The target is a bacterial plasmid stabilization system protein, or possibly one domain of it. Its binding site combines strand residues with neighboring helical surfaces, and the binder was an antibody Fv.

Target sequence: MPHLKLVWTPSALLGVQRAYRFLAAKDRAAAQAAVGTIRKYAALLEKFPNAGRPADDLDPEHRELLIPFGASGYVLIYEVHAEIILVLAVRHQKEAGY

Starting antibody: VH: EVQLVESGGGLVQPGGSLRLSCAASGFTLSHFNTHWVRQAPGKGLEWVASIWAYDGSTSYADSVKGRFTISADTSKNTAYLQMNSLRAEDTAVYYCARAITTLIDGDPLTAAYYFDYWGQGTLVTVSS VL: DIQMTQSPSSLSASVGDRVTITCRASQSIYSSLAWYQQKPGKAPKLLIYSASTLQSGVPSRFSGSRSGTDFTLTISSLQPEDFATYYCQQSYSSPFTFGQGTKVEIK

Co-folded model of the target and the binder:
């Protein structure tokens, strides 16, 4: 069975970097764990592209995956294409109003 | 179908200018980084420049800084390479390429770029 | 700048042979390395990214591996269509430098 490849947009990468920098100012190990958790959950989309849900925005192609971490977590916005999972954004859940 | 088509190459005298175009189809330009890579006749590949059309951020090889400008027009889904003050050593086939971006295990602040689709190339010849 | 030292510069092999091409990075690039194939008159084609991940549509006889700053492209059983020039590229830090290339000729 073909395995979709996970592709990160530049906008999504900035979101991961922001998540890392926010935590790394206080706790580098927590920052590394957060990025590791984001990568782990995102990787599920390669086999389970519909593991997320339709995103609560105006674009019908957008899906979101909730990523628990600590007391809150992250939201990963993505699209499913024929050969790839295109990750459009990564946001902290409190920032995104979850 | 993902496609990139370069145009604008040709013969130009030293000191002259050319503008290359890279028309993208089958994907949204601002979701990817776009790169220019050149290959002098009989030689290897040399990275030239990159742009993220979403925010306009750019990067250049030292050999072209100050002379070349990469840009993008997201409304036309097209990237450009403006080449000024051309020299004989700029003679090459110029490819545009789409880069897929991945996270780097072990360095969370740095992304890696891999060129999964390339145009057919356009020849630039700088000669008297 | 990160230098990529690729070897050999050329090789000849028979159909069915196992072929290896190596690249060494002048500093750590983690696994941020790609392998490209280029046939005469054509644009390069991505074979391997992230050192060892096979690009879609690329035959499984191609594989990549990493040991520290040393990277290897292996063709397990050379086919007539594998006659081409192969390039490594580091994709960790701008400028994204290429190795000088390896021309593979079929005997």
């Amino acid at each position: 069975m073909p395995h979709l490849k996970l592709v990160w947009t530049p906008s999504a990468l900035l979101g991961v970097q922001r998540a890392y920098r926010f935590l790394a100012a206080k706790d580098r190990a927590a920052a590394q764990a957060a990025v590791g958790t984001i990568r782990k959950y995102a990787a599920l989309l390669e086999k389970f592209p519909n593991a997320g849900r339709p995103a609560d925005d105006l674009d019908p192609e957008h899906r979101e995956l909730l990523i628990p971490f600590g007391a809150s977590g992250y939201v990963l916005i993505y699209e499913v294409h024929a050969e790839i999972i295109l990750v459009l954004a990564v946001r902290h859940q409190k920032e995104a109003g979850y | 179908e993902v496609q990139l088509v370069e145009s604008g190459g040709g013969l130009v005298q030293p000191g002259g200018s050319l503008r290359l175009s890279c028309a993208a189809s089958g994907f949204t330009l601002s979701h990817f980084n776009t790169h220019w890579v050149r290959q002098a006749p009989g030689k290897g590949l040399e990275w030239v420049a990159s742009i993220w059309a979403y925010d306009g951020s750019t990067s250049y090889a030292d050999s072209v800084k100050g002379r070349f400008t990469i840009s993008a027009d997201t409304s036309k889904n097209t990237a450009y390479l403006q080449m000024n003050s051309l020299r004989a050593e700029d003679t090459a086939v110029y490819y545009c390429a789409r880069a897929i971006t991945t996270l780097i295990d072990g360095d969370p602040l740095t992304a890696a770029y891999y060129f999964d689709y390339w145009g057919q190339g356009t020849l630039v010849t700088v000669s008297s | 700048d990160i230098q990529m030292t690729q070897s050999p510069s050329s090789l000849s092999a028979s159909v069915g042979d196992r072929v290896t091409i190596t690249c060494r990075a002048s500093q750590s690039i983690y696994s941020s390395l790609a392998w490209y194939q280029q046939k005469p008159g054509k644009a390069p084609k991505l074979l391997i990214y992230s050192a060892s991940t096979l690009q879609s549509g690329v035959p499984s006889r191609f594989s990549g591996s990493r040991s520290g700053t040393d990277f290897t492209l292996t063709i397990s059983s050379l086919q007539p269509e594998d006659f081409a020039t192969y390039y490594c590229q580091q994709s960790y830090s701008s400028p994204f430098t290429f190795g000088q290339g390896t021309k593979v000729e079929i005997k």

The structures and binding effects described here are computer predictions, and none was measured in an experiment. H: and L: mark the antibody's heavy and light chains, while unprefixed residues belong to the target. Numbering runs sequentially along each chain rather than following an antibody scheme.

Initially, CDR-H3 made most of the contacts, reaching from Val7 and Trp8 on a strand to the helical Tyr20 and Arg39. CDR-H1 lay against Thr9, Leu86 and Leu88, and CDR-H2 against Pro10 and Leu14. Each variant was compared with the parent, the best design up to that point.

The first variant changed H:leucine 103 to tyrosine and H:tyrosine 117 to valine. Computed binding went down sharply. H:Leu103 had rested against Trp8 and Arg39, while H:Tyr117 only grazed Glu83. The variant could not be placed reliably, leaving its contacts unknown, and the parent stayed.

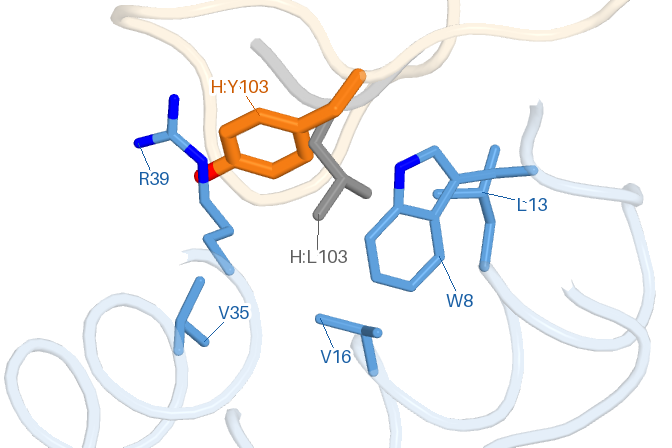
H:leucine 103 to tyrosine near Trp8 and Arg39, with the old side chain gray, the new one orange and target residues blue. Throughout, dashed lines are the polar contacts of just the one model drawn; the text counts only contacts that most of the models share.

Mutating H:tryptophan 52 to asparagine and H:threonine 101 to phenylalanine was predicted to be harmful. The smaller H:Asn52 kept Pro10 but lost Leu14. H:Phe101 retained the backbone hydrogen bond with Trp8 and added packing against Trp8, Thr9, Pro10 and Leu13, yet the pair was set aside.

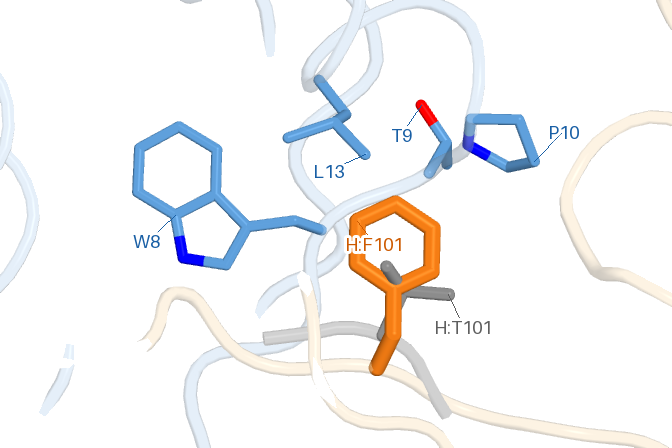
H:threonine 101 to phenylalanine, with Trp8, Thr9, Pro10 and Leu13.

H:isoleucine 100 to phenylalanine, H:threonine 101 to phenylalanine and H:tyrosine 113 to phenylalanine together were predicted to boost binding, and became the new parent. H:Phe100 reached Lys5 as well as Val7, plausibly because a broad ring can cover lysine's hydrocarbon stem. H:Phe101 met Trp8, Pro10 and Leu13, while position H:113 stayed out of steady contact. Elsewhere, H:Asp116 gained a salt bridge with Lys5, H:Phe32 met Val7 and H:Tyr54 met Pro10, although H:Trp52 lost Leu14.

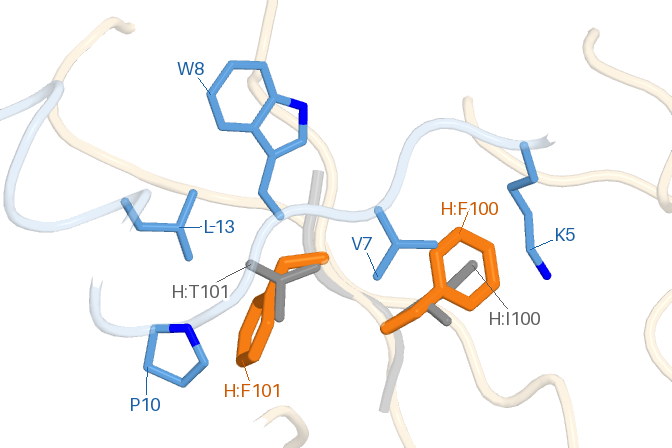
H:isoleucine 100 and H:threonine 101, each to phenylalanine, with Lys5, Val7, Trp8, Pro10 and Leu13.

A variant carrying H:tryptophan 52 to glycine, H:phenylalanine 101 to leucine and H:leucine 103 to asparagine scored far below this parent. No dependable complex emerged. Shrinking the side chains beside Pro10 and Leu13 while putting a polar amide beside Trp8 may have removed too much hydrophobic surface.

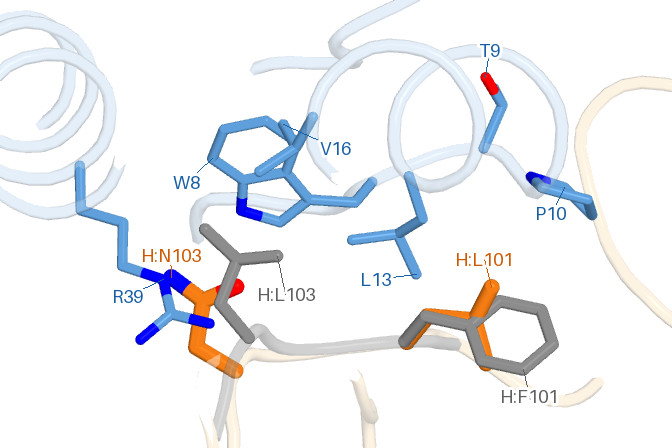
H:phenylalanine 101 to leucine and H:leucine 103 to asparagine, near Trp8, Pro10, Leu13 and Arg39.

H:phenylalanine 32 to proline with H:leucine 109 to asparagine was predicted to diminish binding greatly, and the binding mode became uncertain. H:Phe32 had contacted Val7. H:Leu109 had lain along Gln17, Tyr20 and Arg21, with its backbone hydrogen-bonded to Gln17. Proline may have distorted CDR-H1, and asparagine may be too polar for that helical face.

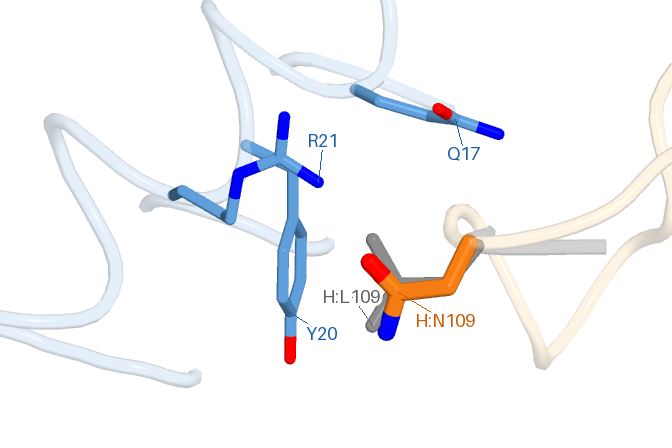
H:leucine 109 to asparagine, with Gln17, Tyr20 and Arg21.

With H:tryptophan 52 to asparagine and H:phenylalanine 101 to threonine, computed binding went up, and both were carried forward. H:Asn52 kept Pro10, the tryptophan's only remaining partner. The restored H:Thr101 held the backbone bond with Trp8 but packed only against Leu13. These contacts do not explain the gain. Both mutations had counterparts with different earlier results, so their companions evidently mattered.

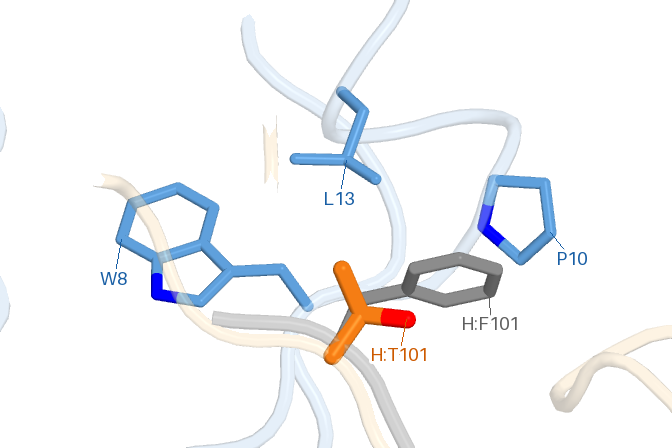
H:phenylalanine 101 to threonine, with Trp8, Pro10 and Leu13.

Combining H:aspartate 105 to glycine, H:leucine 109 to asparagine and H:aspartate 116 to asparagine was predicted to be very harmful. The model found no trustworthy arrangement. The aspartates had formed salt bridges with Arg39 and Lys5, respectively, so this variant removed charge pairing along with the leucine's hydrophobic surface.

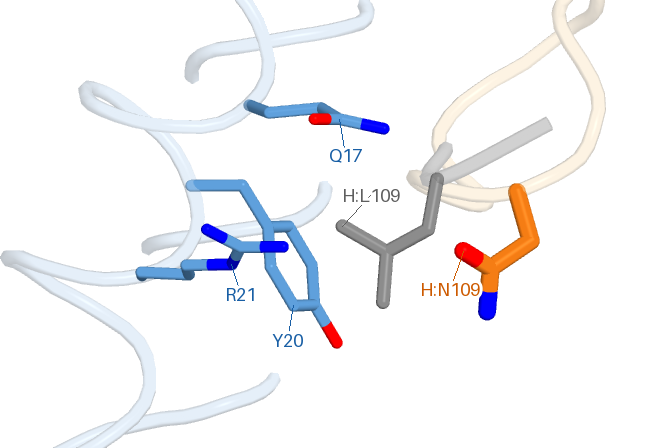
H:leucine 109 to asparagine, beside Gln17, Tyr20 and Arg21.

H:leucine 109 to phenylalanine with L:glutamine 55 to glycine was predicted to be roughly harmless, and the parent was retained. The ring still covered Gln17, Tyr20 and Arg21, suggesting room for another large hydrophobe. The backbone bond to Gln17 disappeared, as did L:Gln55's hydrogen bond to Lys5. H:Ala111 lost Leu13, while H:Phe32 gained Leu86.

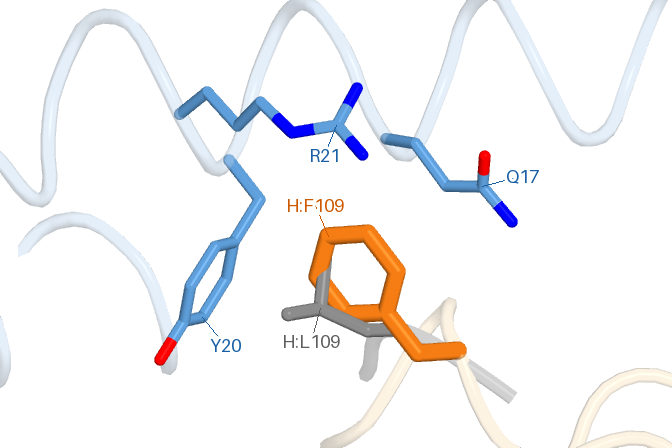
H:leucine 109 to phenylalanine, with Gln17, Tyr20 and Arg21.

Computed binding went down steeply with H:tyrosine 54 to arginine, H:phenylalanine 100 to methionine and H:threonine 102 to lysine. H:Met100 preserved contact with Lys5 and Val7, and H:Lys102 only brushed Leu6. However, H:Arg54 abandoned the tyrosine's patch of Pro10, Ser11 and Leu14. The antibody shifted, H:His31 lost Thr9 and Leu88, and H:Leu109 lost its bond to Gln17. Added positive charge may suit this already basic site poorly.

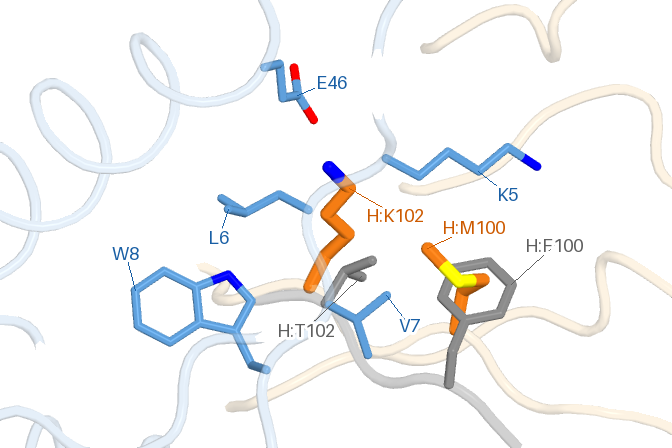
H:phenylalanine 100 to methionine and H:threonine 102 to lysine, with Lys5, Leu6, Val7 and Trp8.

The pair H:phenylalanine 100 to tyrosine and H:threonine 101 to glutamate scored far below the parent, with no well-defined complex. The old side chains had met Lys5, Val7 and Leu13. Burying a hydroxyl or a charge against these largely hydrocarbon surfaces could be costly.

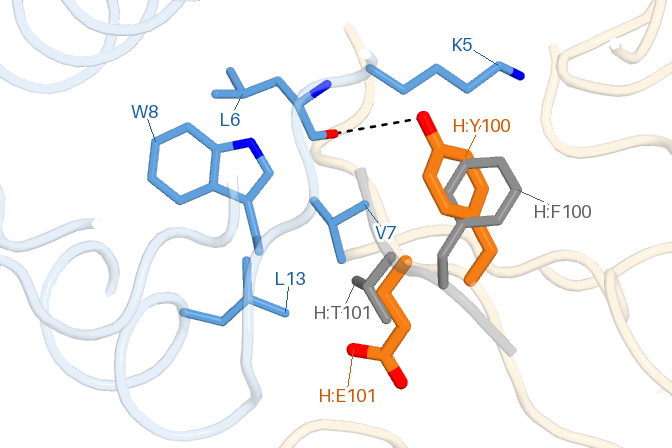
H:phenylalanine 100 to tyrosine and H:threonine 101 to glutamate, near Lys5, Val7, Trp8 and Leu13.

H:asparagine 52 to glycine, H:leucine 103 to phenylalanine and H:alanine 111 to aspartate were together predicted to diminish binding severely. The antibody's placement was unresolved. Glycine removed the side chain touching Pro10, a ring may have crowded Trp8 and Arg39, and aspartate put charge where alanine had met the nonpolar Leu13.

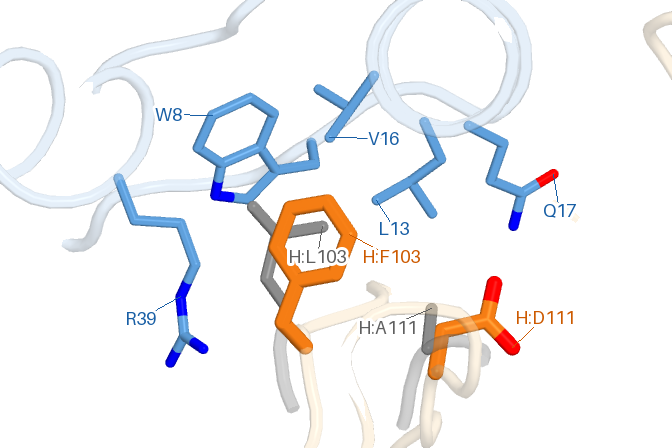
H:leucine 103 to phenylalanine and H:alanine 111 to aspartate, near Trp8, Leu13 and Arg39.

Changing H:glycine 106 to alanine and H:aspartate 116 to tryptophan was predicted to be strongly harmful. Position H:106 made no lasting contact either way. H:Trp116 traded the Lys5 salt bridge for packing against Lys5 and Ile84, and L:Tyr49 lost Lys5. New contacts elsewhere, with Trp8, Val16 and Leu86, did not compensate. Lys5 may prefer a charged partner, though the loop may also have needed glycine's flexibility.

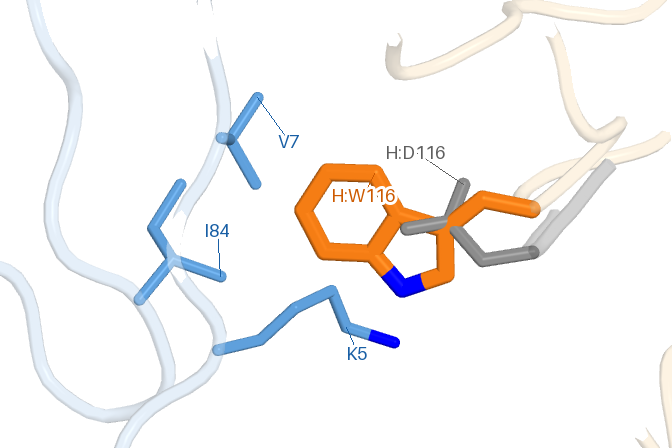
H:aspartate 116 to tryptophan, with Lys5, Val7 and Ile84.

For H:leucine 103 to valine with L:tyrosine 49 to leucine, computed binding went far down, and no reliable structure was obtained. Valine may be too short to span Trp8 and Arg39 as leucine had. The light-chain mutation also removed a framework ring that had rested against Lys5.

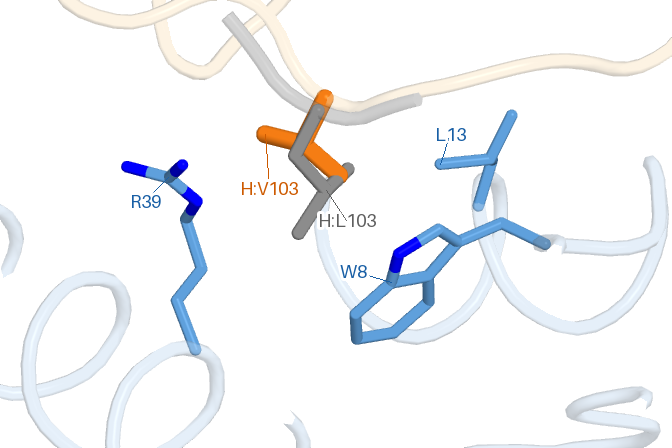
H:leucine 103 to valine, with Trp8, Leu13 and Arg39.

H:threonine 102 to valine plus L:tyrosine 49 to aspartate scored below the parent. Valine, like threonine, only skimmed Leu6 and Trp8. L:Asp49 failed to engage Lys5 despite its opposite charge, and H:Asp116's salt bridge vanished too. The tyrosine may help hold Lys5 in position.

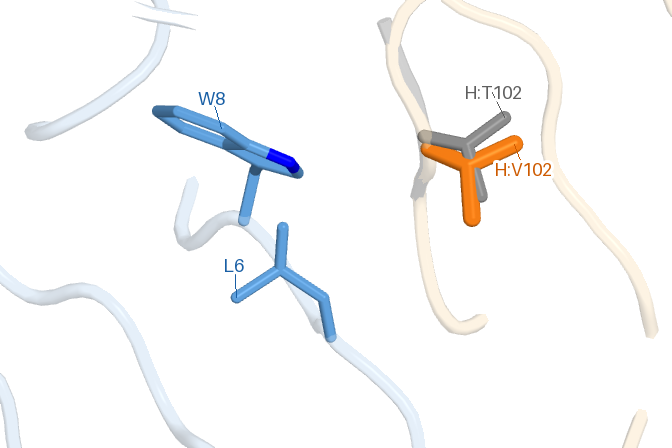
H:threonine 102 to valine, with Leu6 and Trp8.

Mutating H:phenylalanine 100 to glutamine, H:aspartate 116 to tryptophan and L:tyrosine 49 to glutamate was predicted to diminish binding heavily. H:Gln100 kept Val7 but lost Lys5, H:Trp116 again replaced the salt bridge with packing against Lys5 and Ile84, and L:Glu49 found no stable partner. H:Phe32 gained Leu86, but dismantling the surroundings of Lys5 probably outweighed that.

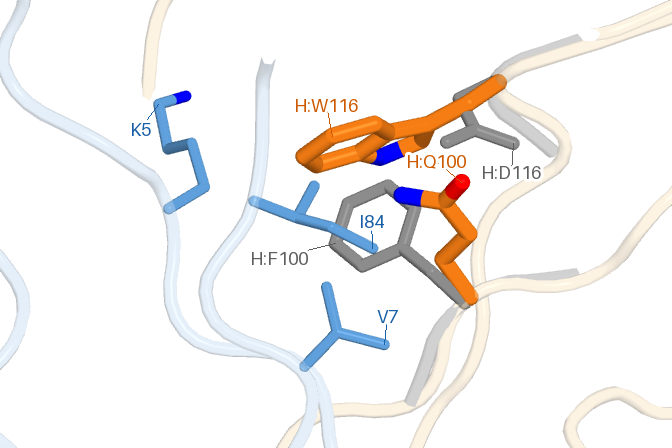
H:phenylalanine 100 to glutamine and H:aspartate 116 to tryptophan, with Lys5, Val7 and Ile84.

Computed binding went down with H:serine 30 to alanine and H:leucine 109 to isoleucine. Position H:30 remained at the fringe of Pro10. H:Ile109 kept Gln17 and Tyr20 but lost Arg21 and the backbone hydrogen bond. Phenylalanine had also lost that bond without an overall penalty, so reaching Arg21 may matter more.

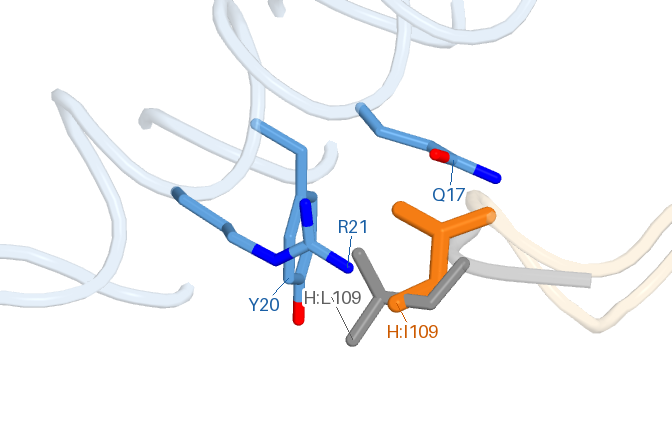
H:leucine 109 to isoleucine, with Gln17, Tyr20 and Arg21.

H:threonine 101 to asparagine with H:threonine 102 to serine was predicted to be helpful, and both were kept. H:Asn101 preserved the backbone pairing with Trp8 and the Leu13 contact. It also packed against Trp8 and added a side-chain hydrogen bond to that residue's backbone, a likely source of the gain. H:Ser102 touched Trp8 only lightly and no longer reached Leu6.

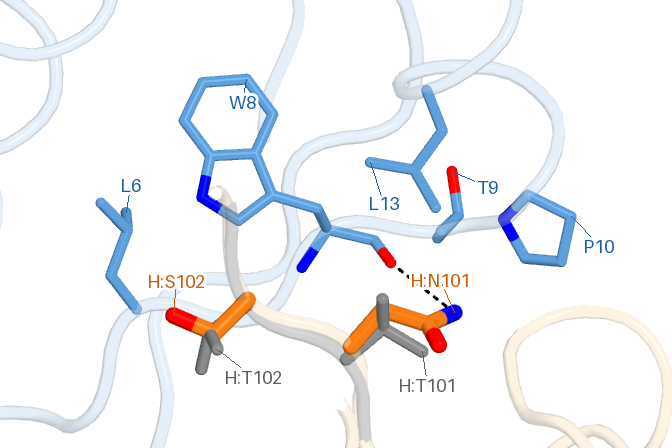
H:threonine 101 to asparagine and H:threonine 102 to serine, with Leu6, Trp8 and Leu13.

This variant was the best overall, with a confidently modelled interface and predicted binding far above the start. It carried H:Asn52, H:Phe100, H:Asn101, H:Ser102 and H:Phe113. Because mutations came in groups, their individual contributions remain uncertain.

Final antibody: VH: EVQLVESGGGLVQPGGSLRLSCAASGFTLSHFNTHWVRQAPGKGLEWVASINAYDGSTSYADSVKGRFTISADTSKNTAYLQMNSLRAEDTAVYYCARAFNSLIDGDPLTAAFYFDYWGQGTLVTVSS VL: DIQMTQSPSSLSASVGDRVTITCRASQSIYSSLAWYQQKPGKAPKLLIYSASTLQSGVPSRFSGSRSGTDFTLTISSLQPEDFATYYCQQSYSSPFTFGQGTKVEIK

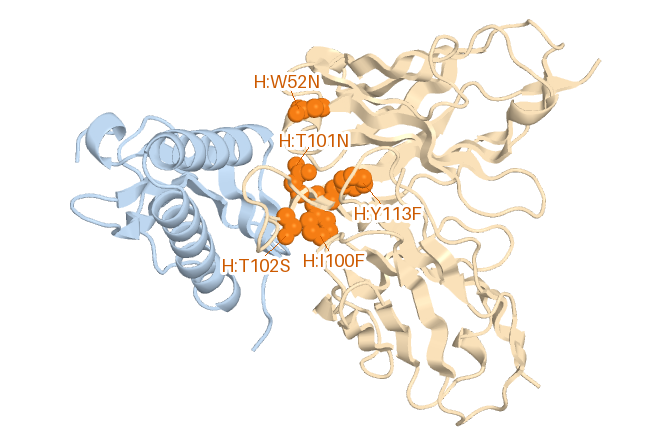
The whole final complex, with the target pale blue, the antibody pale orange and side chains differing from the start as orange spheres.

For this target, the predictions favor surrounding Lys5 with phenylalanine at H:100, aspartate at H:116 and tyrosine at L:49. Position H:101 should pair with Trp8's backbone, with asparagine supplying an additional hydrogen bond. They also favor leucine at H:103 against Trp8 and Arg39, aspartate at H:105 near Arg39, and leucine or phenylalanine at H:109, reaching along the helix to Arg21. H:Tyr54 over Pro10 and Leu14, H:Phe32 against Val7 and a small nonpolar H:111 beside Leu13 complete the preferred surface.

The predictions argue against resizing H:103, placing polar or charged groups at H:100, H:109 or H:111, adding positive charge at H:54 or H:102, and exchanging the Lys5 salt bridge for bulk.